# Mutating a minibinder against a Pseudomonas TIGR02391 family protein

The target is a TIGR02391 family protein from Pseudomonas.

Target sequence: MIFGYIDLAVRFFDSPDLAISTAFRRLEDIVRDRIGVYDKSGSNLFKRAFEGDQSVLHWDDLDRGEQTGKSGLFVAVFLAYRNPRAHREMITDPSEAVREFMLINQLYILEALSIPRVNDVSV

Starting binder sequence: SRAEEIQAEIDRLFDELIYLIDYGSDDPAGRARKRELLIRLVILVREVALERAREAAEEGAAAQ

Computed backbone of the complex, before any changes:
Amino acid sequence: MIFGYIDLAVRFFDSPDLAISTAFRRLEDIVRDRIGVYDKSGSNLFKRAFEGDQSVLHWDDLDRGEQTGKSGLFVAVFLAYRNPRAHREMITDPSEAVREFMLINQLYILEALSIPRVNDVSV
Amino acid sequence: SRAEEIQAEIDRLFDELIYLIDYGSDDPAGRARKRELLIRLVILVREVALERAREAAEEGAAAQ
């Protein structure tokens, strides 16, 4: 049962930059739909999803430093790799593009391993 | 450990993929091999993450 990331891998070498751009857009859509917040994008979306004690999603059994690191990775990867593509046409060397694709894949894995916080109640 | 075995396979496949990108032929077989390697890498990287999570949970339970 293979989902959206595998289809991008199948077609990656036909247009690596398109596959990367699509991967970023899909991840935003996945997270946005998952947390039910449709007025946010980019860094604000991922912060609402993962950052801090009031985040909608988190990772079970991680200490606070690890939670902060994983949540920050989403923001940093988007700033470093997605935002430049939004502002200019890019032709990325294929081996570099593969490394970026695998980095984004790691964000998909982190999203998949995350679970909703139990709850807005601090009981 | 199983996670270490999966990671070693990932490293080997990634090295082969980069080699083929840089030095391999662009014929249909070469393109198919690169595609196969990338698909396998995506799957295995996910599997090793799941295996490491399982091993961490087992270590926590054993430590009580």
């Amino acid at each position: 049962m293979i989902f959206g990331y595998i289809d991008l891998a199948v077609r990656f070498f036909d247009s690596p930059d398109l596959a990367i751009s699509t991967a970023f857009r899909r991840l935003e859509d996945i997270v946005r739909d998952r947390i039910g917040v449709y007025d946010k994008s980019g860094s604000n979306l991922f912060k609402r999803a993962f950052e801090g004690d009031q985040s909608v999603l988190h990772w079970d059994d991680l200490d606070r430093g690890e939670q902060t690191g994983k949540s920050g990775l989403f923001v940093a990867v988007f700033l470093a790799y997605r935002n430049p593509r939004a502002h200019r046409e890019m032709i990325t060397d294929p081996s570099e593009a593969v490394r970026e694709f695998m980095l984004i894949n790691q964000l998909y894995i982190l999203e998949a391993l995350s679970i909703p916080r139990v709850n807005d109640v601090s009981v | 450990s199983r996670a270490e075995e999966i990671q070693a396979e990932i490293d080997r496949l990634f090295d082969e993929l980069i080699y083929l990108i840089d030095y391999g032929s662009d014929d249909p077989a070469g393109r198919a091999r690169k595609r196969e390697l990338l698909i396998r890498l995506v799957i295995l990287v996910r599997e090793v993450a799941l295996e490491r999570a399982r091993e961490a949970a087992e270590e926590g339970a054993a430590a009580q």

All structures and outcomes here are computed rather than measured, and real binding may differ.

## Variant 1

Problem: In the starting binder's second helix, R35 rests against target V10 and A49 grazes target I109. Is R35->W + A49->Y predicted to be the better binder?

Solution: No, it is predicted to be far worse, so the starting design stays. The binder can no longer be placed reliably on the target. One or both aromatic rings may be too bulky to fit.

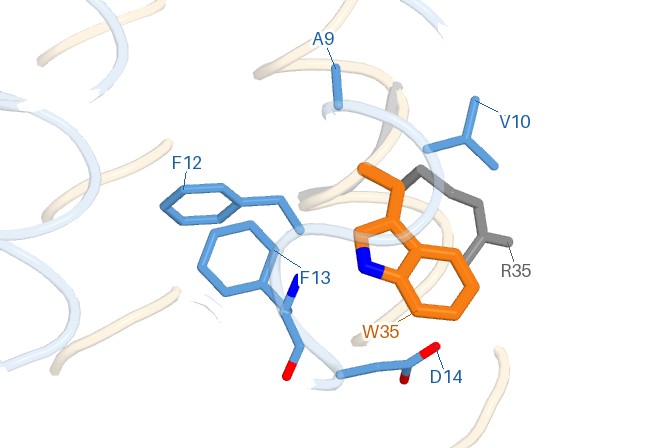
R35->W beside target V10 and F13, with the old side chain gray, the new one orange and target residues blue. Dashes in these pictures mark polar contacts in a single prediction; the text follows the consensus of the predictions, so the two can differ.

## Variant 2

Problem: Binder Q7, in helix 1, has no lasting target contact, while R46, in helix 2, leans on target I109. Say whether Q7->E + R46->G hurts or helps predicted binding.

Solution: Neither, and the starting design is retained. G46 only brushes target I2 and I109. Binder A49 settles onto I109, while binder F14 and L41 lose target R99 and M102, respectively. The arginine seems dispensable here, perhaps because A49 compensates.

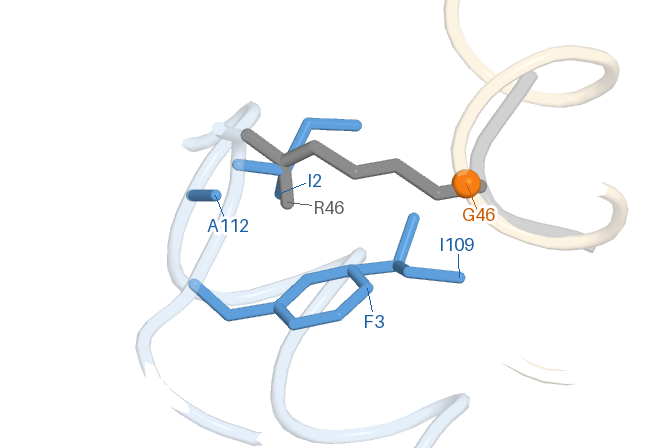
R46->G with target I2, F3, I109 and A112.

## Variant 3

Problem: In helix 2, binder V42 sits against target Y5 and M102, and R46 against target I109. Does V42->T + R46->L leave predicted binding unchanged?

Solution: No, predicted binding falls steeply, and both mutations are dropped. No dependable complex emerges. Threonine resembles valine in shape but may bury a hydroxyl in a greasy patch, although L46 could also be responsible.

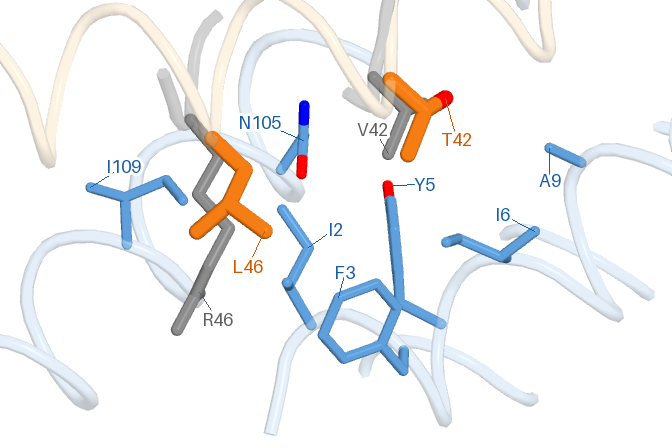
V42->T + R46->L with target Y5, I6, N105 and I109.

## Variant 4

Problem: Binder L17, in helix 1, contacts target F13 and V98, and L41, in helix 2, contacts target M102. Is L17->A + L41->N expected to bind better?

Solution: No, it is expected to bind much worse and is discarded. Its position on the target is uncertain. Shortening one leucine and making the other polar probably strips hydrophobic surface from both helices.

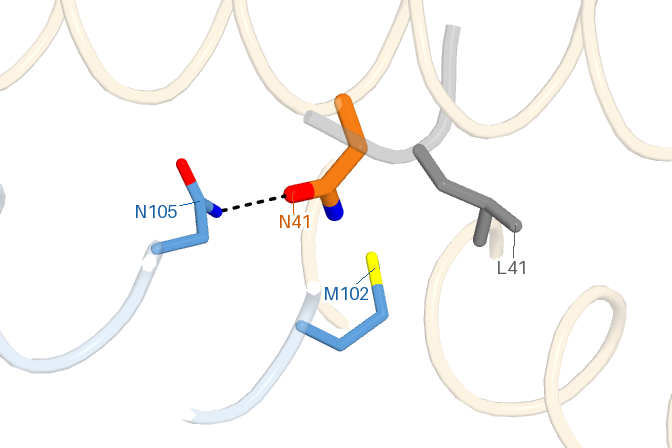
L41->N with target M102 and N105.

## Variant 5

Problem: Binder V45, in helix 2, touches target M102 and I109, and its neighbor R46 also touches I109. Say whether V45->L + R46->M hurts or helps modelled binding.

Solution: It hurts modelled binding severely, and neither mutation is kept. There is no trustworthy bound structure to explain why. Leucine may crowd a spot that accommodates valine, but its effect cannot be separated from methionine's.

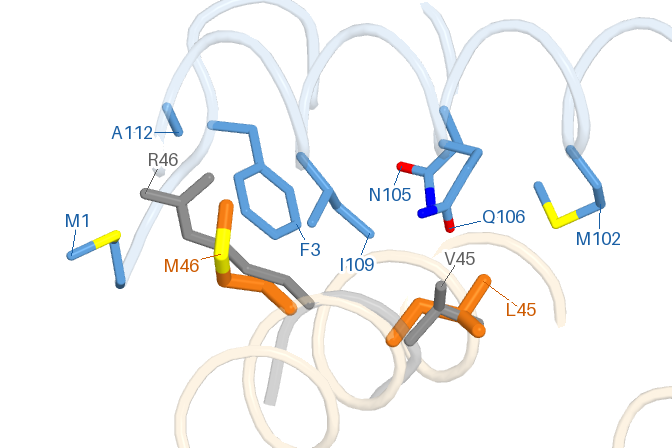
V45->L + R46->M with target M102, Q106 and I109.

## Variant 6

Problem: Binder I21, in helix 1, nestles among target F13, P94, S95 and V98, while R46 meets target I109. Does I21->M + R46->A leave computed binding unchanged?

Solution: No, computed binding drops sharply, and the variant is set aside. M21 loses S95, A46 moves to target I2 and F3, and binder L50 also reaches I2. Binder L17 loses target F13, and V42 loses target M102. The binder may be shifting toward the target's N-terminus at the expense of central packing.

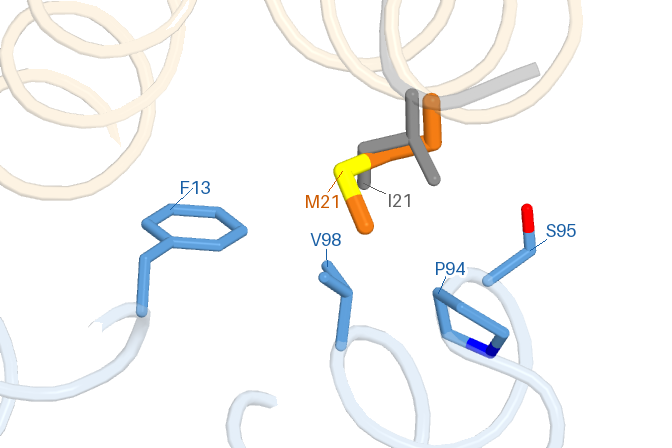
I21->M with target F13, P94, S95 and V98.

## Variant 7

Problem: Binder L38, in helix 2, lies among target A9, F12, F13 and F101, and V45 meets target M102 and I109. Is L38->A + V45->L predicted to be the better binder?

Solution: No, it is predicted to be far worse and is not kept. No reliable binding arrangement is found. Alanine probably leaves the aromatic pocket unfilled, though V45->L also appears in the poorly faring variant 5.

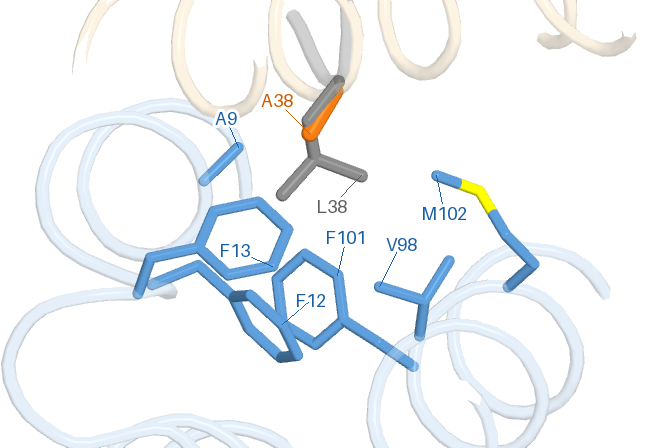
L38->A with target A9, F12, F13 and F101.

## Variant 8

Problem: Early in helix 2, binder K34 lies against target F13, and I39 against target A9 and V10. Say whether K34->M + I39->T hurts or helps expected binding.

Solution: It hurts expected binding, so the starting design stays. M34 keeps F13, but T39 trades its partners for target I6. Binder A49 gains target I109, while L41 and V42 both lose target M102. Polar threonine may suit the nonpolar A9 and V10 poorly, letting the helix shift.

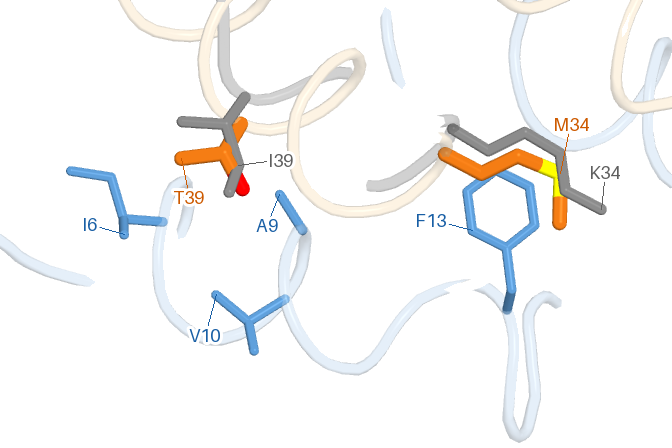
K34->M + I39->T with target I6, A9, V10 and F13.

## Variant 9

Problem: Binder L17 touches target F13 and V98, and R46 touches target I109. Does L17->S + R46->N leave predicted binding unchanged?

Solution: No, predicted binding declines greatly, and the pair is dropped. S17 makes no stable target contact. N46 meets target F3 and I109, binder A49 gains I109, and binder D22 comes close to target D93. Lost leucine packing and repulsion between these aspartates are plausible causes.

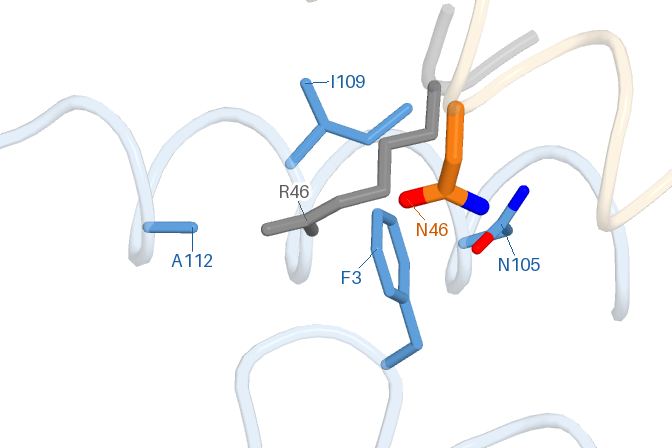
R46->N with target F3, N105 and I109.

## Variant 10

Problem: Binder L38 fills the pocket of target A9, F12, F13 and F101, while I43, farther along helix 2, skims target I6. Is L38->Q + I43->R expected to bind better?

Solution: No, it is expected to bind much worse and is rejected. The complex cannot be modelled with confidence. Burying an amide among phenylalanines is probably costly, as may be placing a charge beside I6.

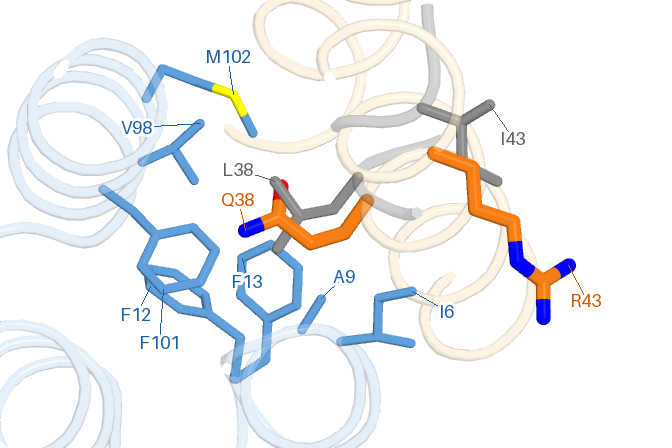
L38->Q + I43->R with target I6, F12, F13 and F101.

## Variant 11

Problem: Binder I39 covers target A9 and V10, and A49 just reaches target I109. Say whether I39->R + A49->M hurts or helps modelled binding.

Solution: It hurts modelled binding, leaving the start as the best design so far. M49 rests on I109, but R39 retains only V10, and binder V42 loses target M102. A long, charged residue may fit poorly at 39, outweighing any gain at the edge.

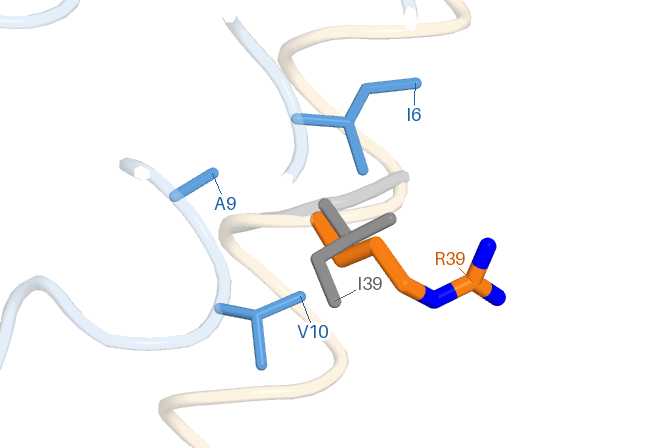
I39->R with target I6, A9 and V10.

## Variant 12

Problem: Binder I18, in helix 1, contacts target S95, and I39 contacts target A9 and V10. Does I18->M + I39->V leave computed binding unchanged?

Solution: No, computed binding goes up, and this becomes the best design so far. M18 keeps S95 and extends to target V98 and R99, while V39 holds A9 and V10. Flexible methionine probably covers more of the target helix while valine preserves the nonpolar fit, but neither mutation is tested alone.

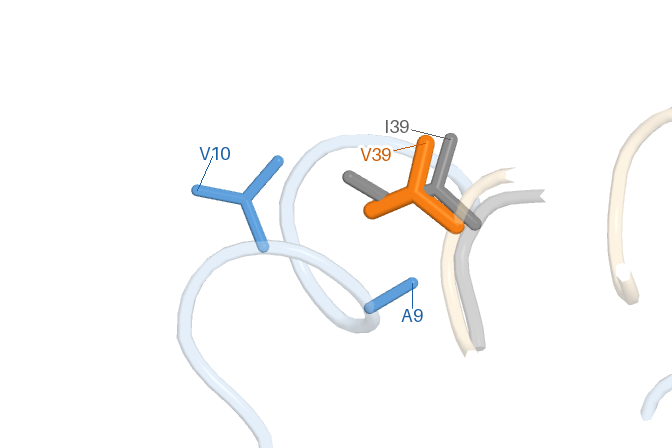
I39->V with target A9 and V10.

## Variant 13

Problem: With M18 and V39 carried forward, binder F14 and L17, in helix 1, touch target R99 and F13, respectively. Is F14->M + L17->M predicted to be the better binder?

Solution: No, it is predicted to be comparable and is not adopted. M14 leaves R99 and grazes target V98 and M102. M17 keeps F13, although binder I21 loses it. Methionine seems an adequate hydrophobic substitute in this pairing.

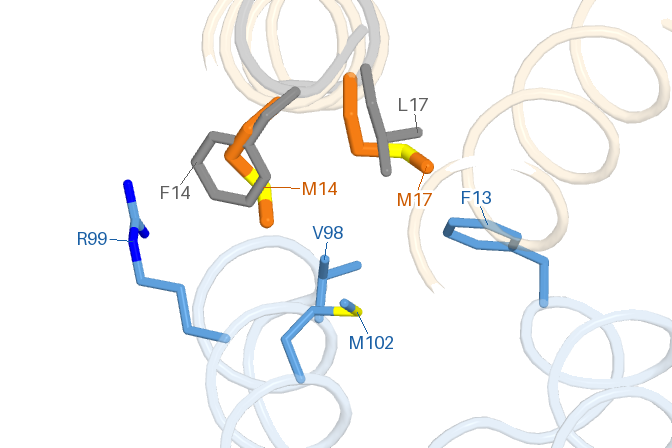
F14->M + L17->M with target F13, V98, R99 and M102.

## Variant 14

Problem: Binder F14 leans on target R99, and L38 sits among target A9, F12, F13 and F101. Say whether F14->Y + L38->D hurts or helps expected binding.

Solution: It hurts expected binding badly, so variant 12 stays. No convincing placement of the binder remains. A buried charge in the aromatic pocket is the likeliest cause, consistent with the other L38 replacements, though Y14 may contribute.

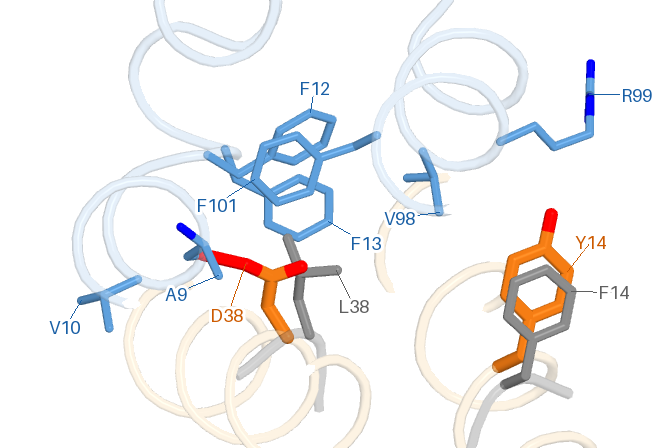
F14->Y + L38->D with target F12, F13, R99 and F101.

## Variant 15

Problem: Binder K34 rests on target F13, and R46 on target I109. Does K34->G + R46->Y leave predicted binding unchanged?

Solution: No, predicted binding goes down, and both are discarded. G34 hardly reaches F13, although Y46 contacts target I2 and I109 and binder V45 regains I109. Glycine removes lysine's hydrocarbon stem and may loosen the helix, perhaps outweighing those gains.

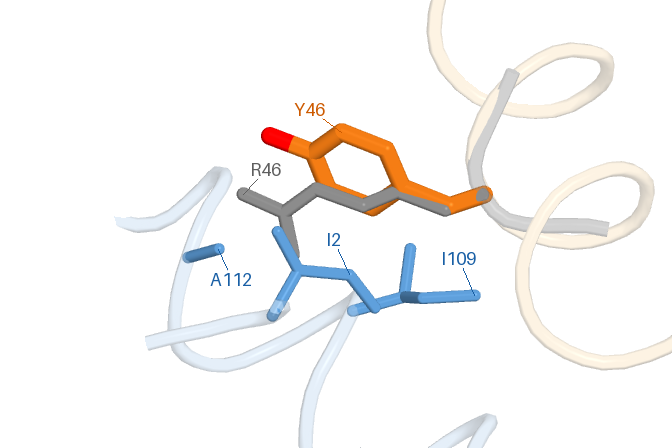
R46->Y with target I2, I109 and A112.

## Variant 16

Problem: Binder F14 meets target R99, and R46 meets target I109. Is F14->Y + R46->S expected to bind better?

Solution: No, it is expected to bind worse, and variant 12 remains. Y14 only skims R99, and S46 exchanges I109 for target F3. Weaker packing at either site could be responsible, though glycine at 46 is tolerated in variant 2.

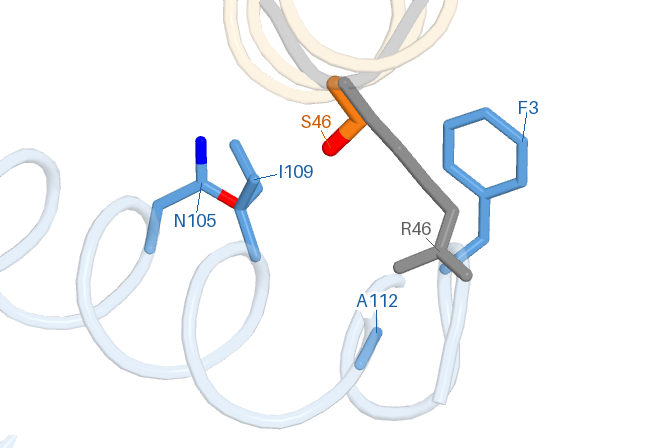
R46->S with target F3, N105 and I109.

## Variant 17

Problem: In the best design so far, binder V45 contacts target M102, and R46 contacts target I109. Say whether V45->E + R46->K hurts or helps modelled binding.

Solution: It helps modelled binding, and both mutations are kept. E45 exchanges the M102 contact for a hydrogen bond to target Q106, while K46 still lies against I109. Glutamate probably fits because it finds a polar partner, and lysine retains a long hydrocarbon stem. Their separate contributions are unknown.

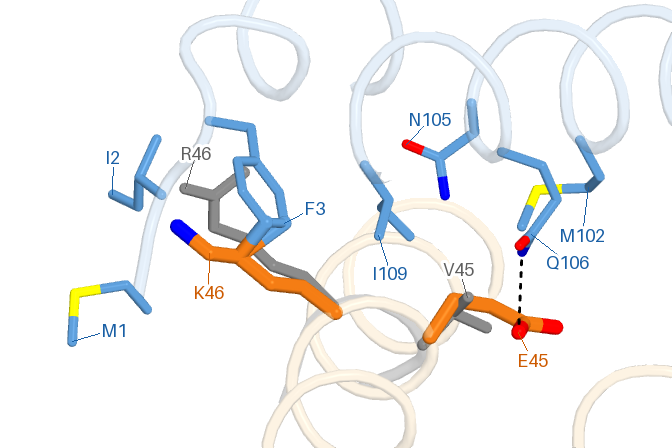
V45->E + R46->K with target M102, Q106 and I109.

## The resulting design

Variant 17 is the best overall. It carries I18->M + I39->V + V45->E + R46->K and is predicted to bind far better than the start, with a confidently modelled interface.

Final binder sequence: SRAEEIQAEIDRLFDELMYLIDYGSDDPAGRARKRELLVRLVILEKEVALERAREAAEEGAAAQ

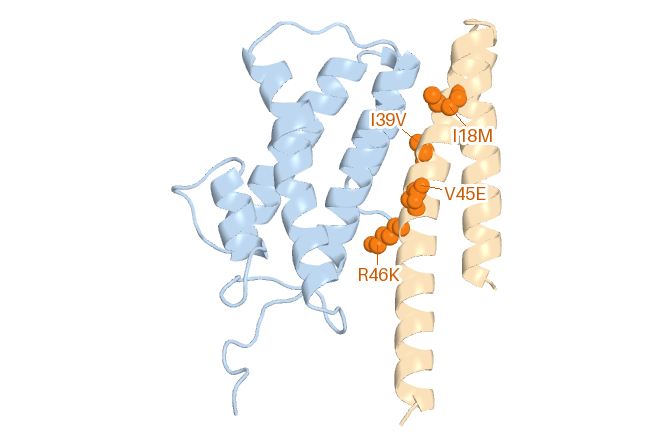
The final complex, with the target pale blue, the binder pale orange and side chains that differ from the start as orange spheres.

## What this target wants

The predictions favor a hydrophobic center built on binder L38, seated among target A9, F12, F13 and F101. Binder L17, I21 and K34 also cover F13, while L41 and V42 meet target M102. Around this center, they favor methionine at binder 18 along target S95, V98 and R99, and a compact nonpolar residue at 39 against target I6, A9 and V10. Farther along helix 2, they favor glutamate at 45 to hydrogen bond with target Q106, paired with lysine at 46 against target I109.

Because mutations come in pairs, these preferences are inferences. The predictions argue against small or polar residues at binder 17 and 38, polar ones at 39, 41 and 42, and glycine at 34. New contacts at the edge, around target I2, F3 and I109, are not expected to make up for a disrupted hydrophobic center.